# Substitutions in a minibinder against a Microviridae nonstructural protein

The target is a nonstructural protein from Microviridae sp.

Target sequence: MKHGIYSVYDSAIEAYLRPFPAPADGAAIRSFQDEVLTPDSPMNQHPEHYSLFKVSTFDDASGEMQKELPIVLAKAHEIMAHAKNQIINIEEKRQGAQ

Starting binder sequence: MTVEELKAEYEEVKEEYLEMSENGEEPSDELIKKAHKVQLAIAFGPDDENKDEFQEIKAEYQELLQ

A model of the two together, with the target as the first chain:
């Protein structure tokens, strides 16, 4: 079975943070979104510095990490912008329900 | 990195990746390094006047790796 290996790149320090596995890209993206939306997280405080990458694939049959081209999966500032728009839409619905 | 530099770097990555794939080879360390440079420019590039061009390259890159 193959497992995606993911990491958040921090552009302020020009480095990838500690890598983590996830069962699918969507799971890694959701974990990143949860962190970005956590008020005390640096990713919430400075979203312009953080993006989620898939950096490798781990094969649990061989123990090998595959050489592959990295790909950006999500940007923290886009997650913040989307969440802000959802809050605005909720407020409009509450007012319109009257 | 300028949009012209990004486009040029991306075209190099695309050419090398297609050649590597055609030959059934693994990507070289040099190719991975170039691809990383392109991906960083996409991930942290400007959000303003060049955004559409950066998004086009991002979409092409994702399609290429399918």

All structures and binding effects described here are computational predictions rather than laboratory measurements.

## Binder helix 2 and the periphery of the interface

There is reason to expect that A43D makes binding weaker than in the starting design. Binder A43, in helix 2, rests against target F53 and V72, whereas the mutant cannot be placed reliably on the target. A carboxylate is probably costly to bury against these nonpolar residues. The starting design remains the parent sequence, meaning the best design so far, from which the next mutant is made.

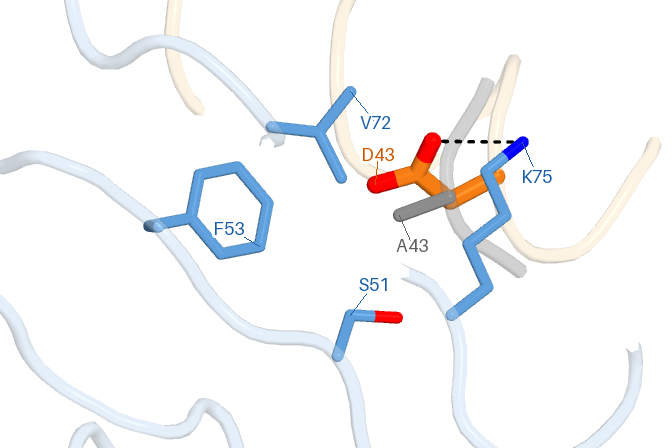
Binder substitution A43D, with the old side chain in gray, the new one in orange, and target S51, F53, V72 and K75 in blue. Dashes in these pictures mark polar contacts in a single prediction; the description keeps to bonds found in a majority of the models.

For S28T/H36Q, the model expects binding to rise. Binder loop position 28 only grazes target K67, as either serine or threonine. In helix 2, Q36 keeps the histidine's hydrogen bond and packing with target Y16 but releases target P70, against which binder Y61 now packs. Glutamine may fit this polar contact more easily, although neither substitution is tested alone. Both enter the parent sequence.

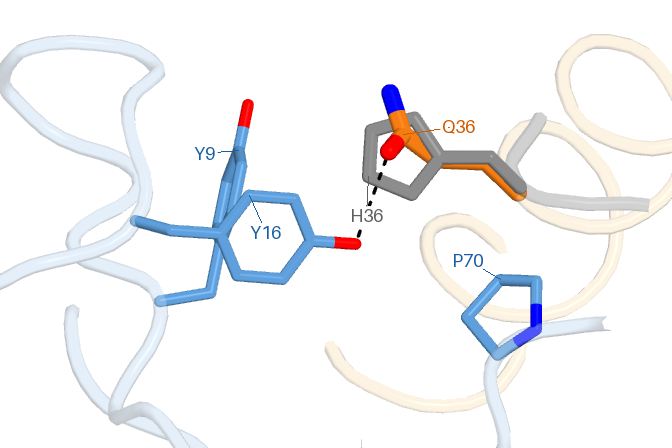
Binder H36Q with target Y9, Y16 and P70.

Between L40Q/L65V and the parent sequence, the predicted binding advantage lies with the parent. Binder L40 lies against target Y9 and F53. Q40 keeps Y9, loses F53 and hydrogen-bonds to target Y16, while binder Q36 leaves Y16 for target P70 and binder A43 loses target V72. In helix 3, V65 retains the leucine's contacts with target L69 and I71. The new hydrogen bond may not repay the lost packing, though the smaller valine could also contribute.

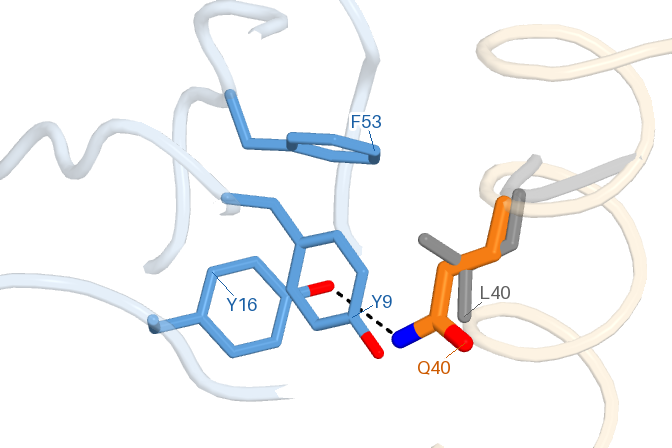
Binder L40Q with target Y9, Y16 and F53.

With A59E, predicted binding goes up. Position 59, in binder helix 3, has no persistent contact with the target as either alanine or glutamate, so the contacts do not explain the gain. The substitution is carried forward.

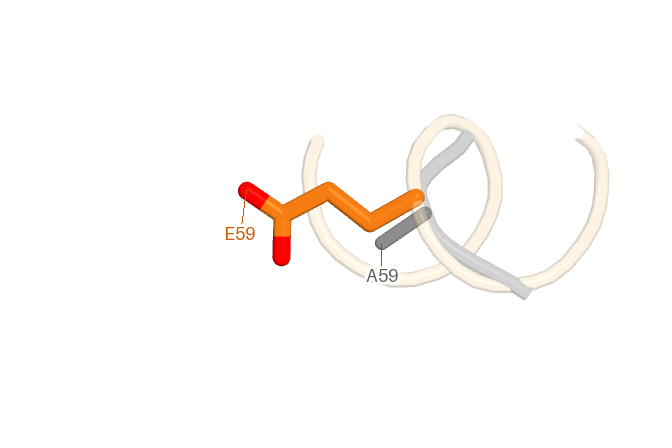
Binder A59E, with no target residue near enough to be drawn.

## The surface around target L69

If A35R is made in this binder, computed binding drops steeply. A35, in helix 2, sets its methyl group against target L69, and the arginine mutant has no dependable bound arrangement. The helix probably approaches too closely here to accommodate a long, charged side chain.

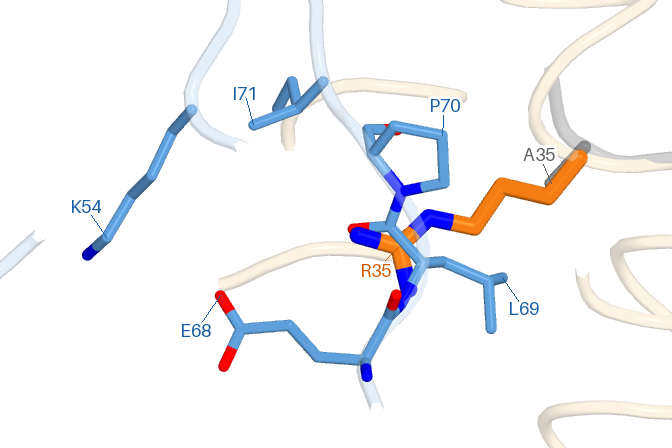
Binder A35R, overlaid on the parent's pose, with target K54, E68, L69, P70 and I71.

On this prediction, L31F/A35G would make binding much weaker. Both helix 2 residues contact target L69 in the parent sequence, and the mutant's position on the target is uncertain. Phenylalanine may crowd the patch, while glycine removes a packing methyl group and tends to destabilize helices. Their separate effects are unresolved.

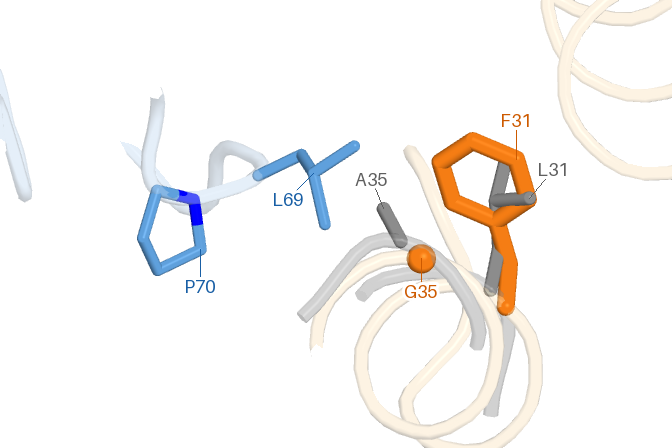
Binder L31F and A35G with target L69 and P70.

There is reason to expect that L31I/L40D weakens binding greatly. Binder L31 normally meets target L69, and binder L40 meets target Y9 and F53, but no convincing complex emerges for the mutant. A charge against the aromatic rings is a plausible cause, although β-branching at position 31 may also disturb the fit. The parent sequence keeps both leucines.

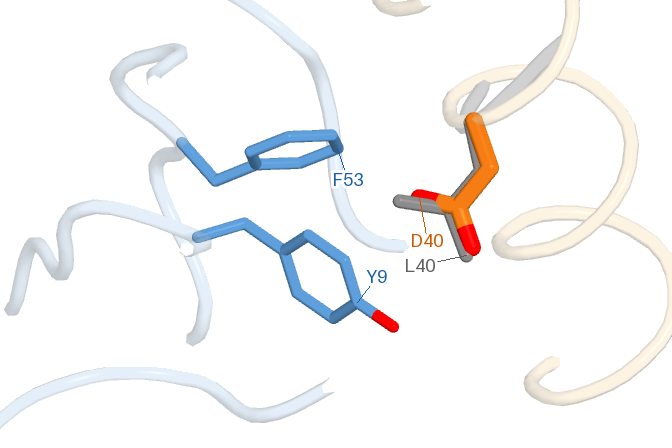
Binder L40D, overlaid on the parent's pose, with target Y9 and F53.

## The target surface facing binder F44 and Q39

For Q36R/F44Y, the model expects binding to fall. Binder R36 still lies against target Y16 but loses the hydrogen bond. F44, in helix 2, nestles among target Y9, S11, E48, H49, Y50 and S51. Y44 adds hydrogen bonds to S51 and the H49 backbone and reaches target K75, but gives up E48 and Y50. Binder A43 also loses target F53 and V72. A new contact between binder A35 and target P70, and the separation of binder K58 from target K75, evidently do not compensate.

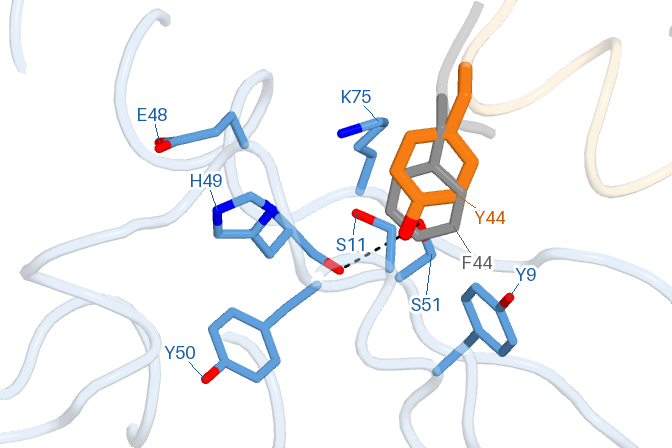
Binder F44Y with target Y9, S11, E48, H49, Y50, S51 and K75.

Comparing E26L/F44Y with the parent sequence gives the predicted binding advantage to the parent. Binder loop residue E26 brushes target K67, whereas L26 makes no lasting contact. Binder Y44 hydrogen-bonds to target S51 and to the backbone of target Y9, H49 and S51, again losing E48 and Y50. Binder I42 loses its backbone hydrogen bond to target K75, and A43 again leaves target F53 and V72. The recurrence suggests that the added hydroxyl displaces this part of helix 2, although F44Y is never tested alone.

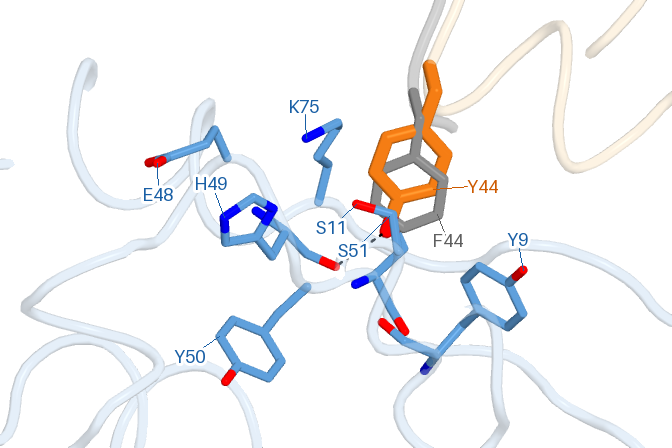
Binder F44Y in the E26L/F44Y mutant, with target Y9, S11, E48, H49, Y50, S51 and K75.

With I32S/F44L, modelled binding goes down sharply. In the parent's helix 2, I32 leans on target K67 and F44 fills the site around target Y9 and H49. The mutant has no well-defined binding mode. Both replacements reduce nonpolar surface, and either or both could account for the loss.

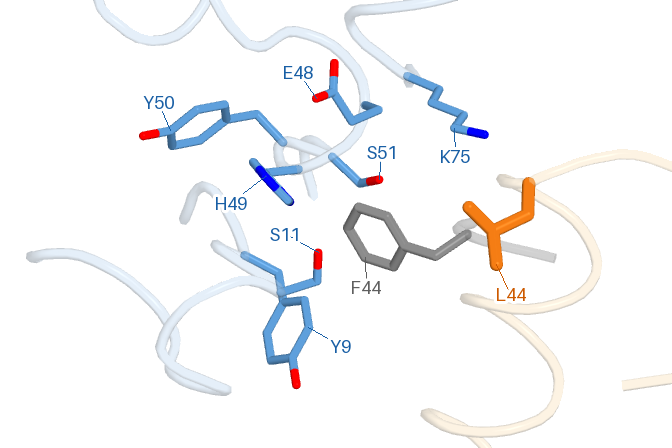
Binder F44L with target Y9, S11, E48, H49, Y50, S51 and K75.

If Q39E is introduced, binding is predicted to fall substantially. Binder Q39, in helix 2, lies against target F53 and I71 and hydrogen-bonds to the backbone of target V72. The mutant cannot be positioned with confidence. Glutamate has nearly the same shape, so the likely causes are its charge in a sheltered site and its inability to donate a hydrogen bond.

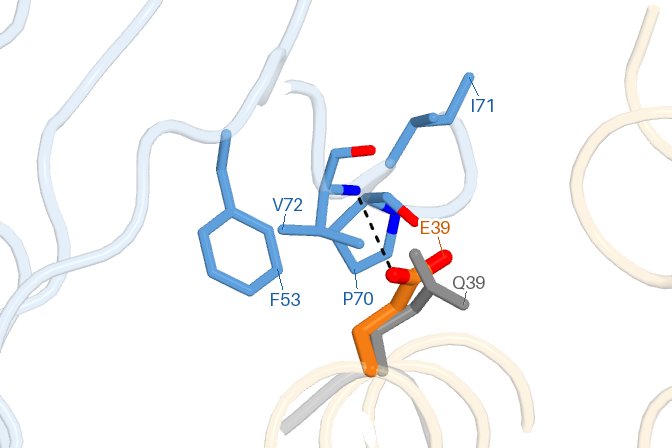
Binder Q39E with target F53, P70, I71 and V72.

## Binder helix 3 and the target strand around I71

On this prediction, Y61F would leave binding about the same. Binder Y61, in helix 3, covers target L69, P70 and I71 and hydrogen-bonds to the P70 backbone, whereas F61 only skims L69. The contacts do not explain why so much can be lost at so little cost. The parent sequence retains tyrosine.

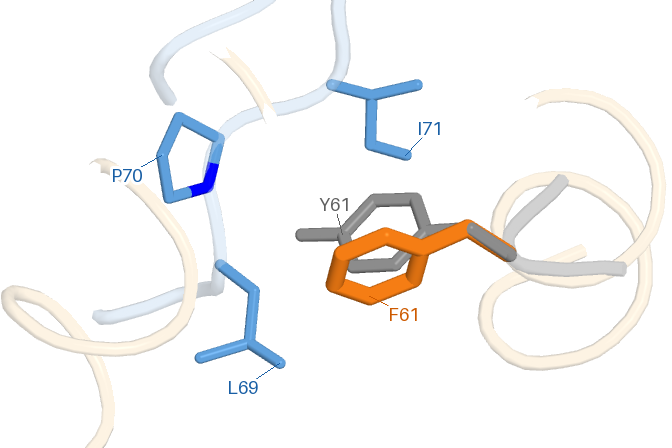
Binder Y61F with target L69, P70 and I71.

There is reason to expect that K14R/K58Q makes binding much stronger. Position 14, in binder helix 1, has no sustained target contact before or after. In helix 3, K58 holds a positive charge near target K75, while neutral Q58 lightly touches target I71 and V72. Relief of this repulsion is a plausible explanation, although a contribution from K14R cannot be excluded. The gain comes even though binder Q39 loses target F53 and binder F44 loses target E48. Both substitutions join the parent sequence.

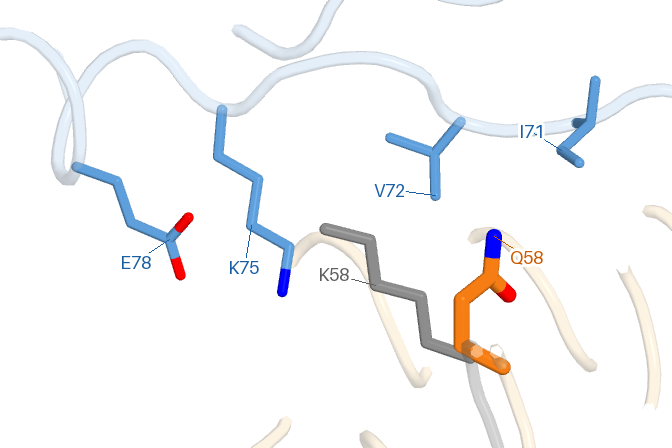
Binder K58Q with target I71, V72, K75 and E78.

For Q62H, the model expects binding to hold roughly steady. Glutamine and histidine at this helix 3 position both rest on target I71, suggesting that either supplies adequate contact surface. The parent sequence keeps Q62.

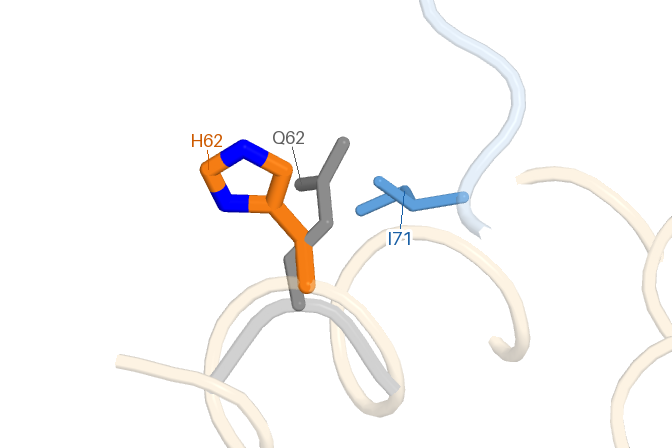
Binder Q62H with target I71.

Between A43V/Y61H and the parent sequence, predicted binding favors the parent by a wide margin. Binder A43 fits against target F53 and V72, and binder Y61 spans target L69, P70 and I71, but the mutant yields no trustworthy complex. Valine may be too bulky for the alanine's space, and histidine may cover the nonpolar patch poorly. This pair does not separate the two effects.

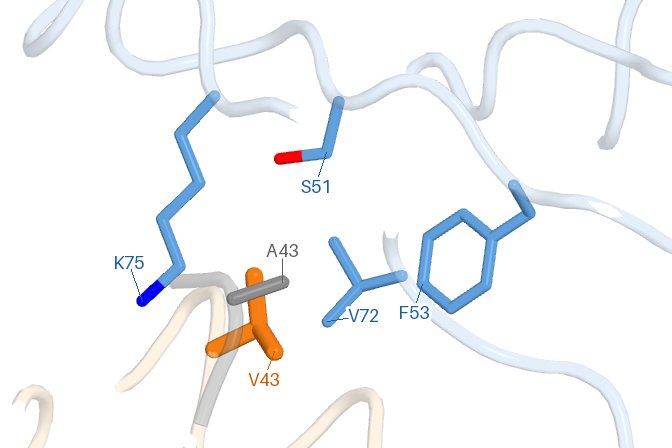
Binder A43V with target S51, F53, V72 and K75.

With L40F/Y61F, computed binding goes down markedly. Binder F40 keeps the leucine's contacts with target Y9 and F53 and adds target Y16. Binder F61 loses the hydrogen bond to target P70 and retains only glancing contact with target L69 and I71. Because Y61F alone is about neutral in an earlier parent, the loss probably reflects the larger ring at position 40 or the combination. Neither substitution is kept.

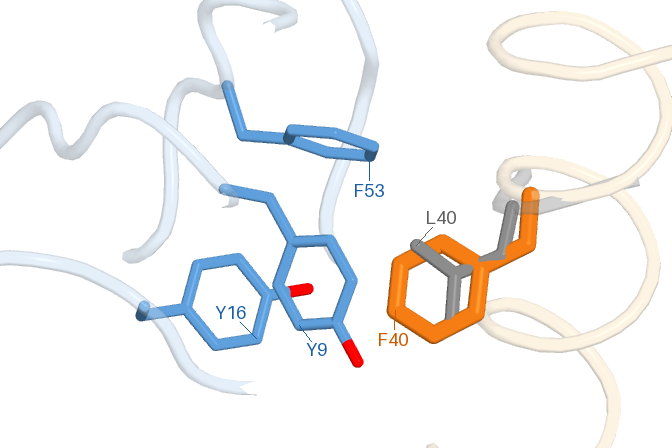
Binder L40F with target Y9, Y16 and F53.

## The interface as a whole

The best design overall carries K14R/S28T/H36Q/K58Q/A59E. Its interface is modelled with confidence, and it is predicted to bind far better than the starting design.

Final binder sequence: MTVEELKAEYEEVREEYLEMSENGEEPTDELIKKAQKVQLAIAFGPDDENKDEFQEIQEEYQELLQ

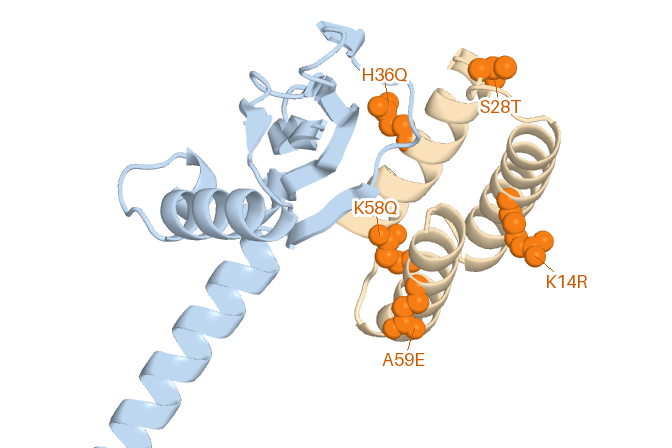
The final complex, with the target in pale blue, the binder in pale orange, and side chains that differ from the start as orange spheres.

The predictions favor a closely fitted, largely nonpolar face on binder helix 2. Single substitutions support alanine at 35 against target L69, alanine at 43 against target F53 and V72, and a neutral amide at 39 to hydrogen-bond with the V72 backbone. Paired substitutions point, less directly, to leucines at 31 and 40, isoleucine at 32, glutamine at 36 beside target Y16, and phenylalanine at 44 among target Y9, H49 and their neighbors.

Around this face, binder P27 and D29 engage target K67 through a backbone hydrogen bond and a salt bridge, though neither position is varied. Binder Y61, Q62 and L65 cover target I71 and its surroundings, with phenylalanine at 61 or histidine at 62 tolerated individually. The favored design also has a neutral residue at 58, near target K75, and glutamate at 59, outside the contact surface.

The predictions argue against placing charge in the packed face of helix 2, enlarging its alanines, or setting a positive side chain beside target K75. They also disfavor mutants that gain hydrogen bonds at binder positions 40 or 44 while losing the surrounding packing.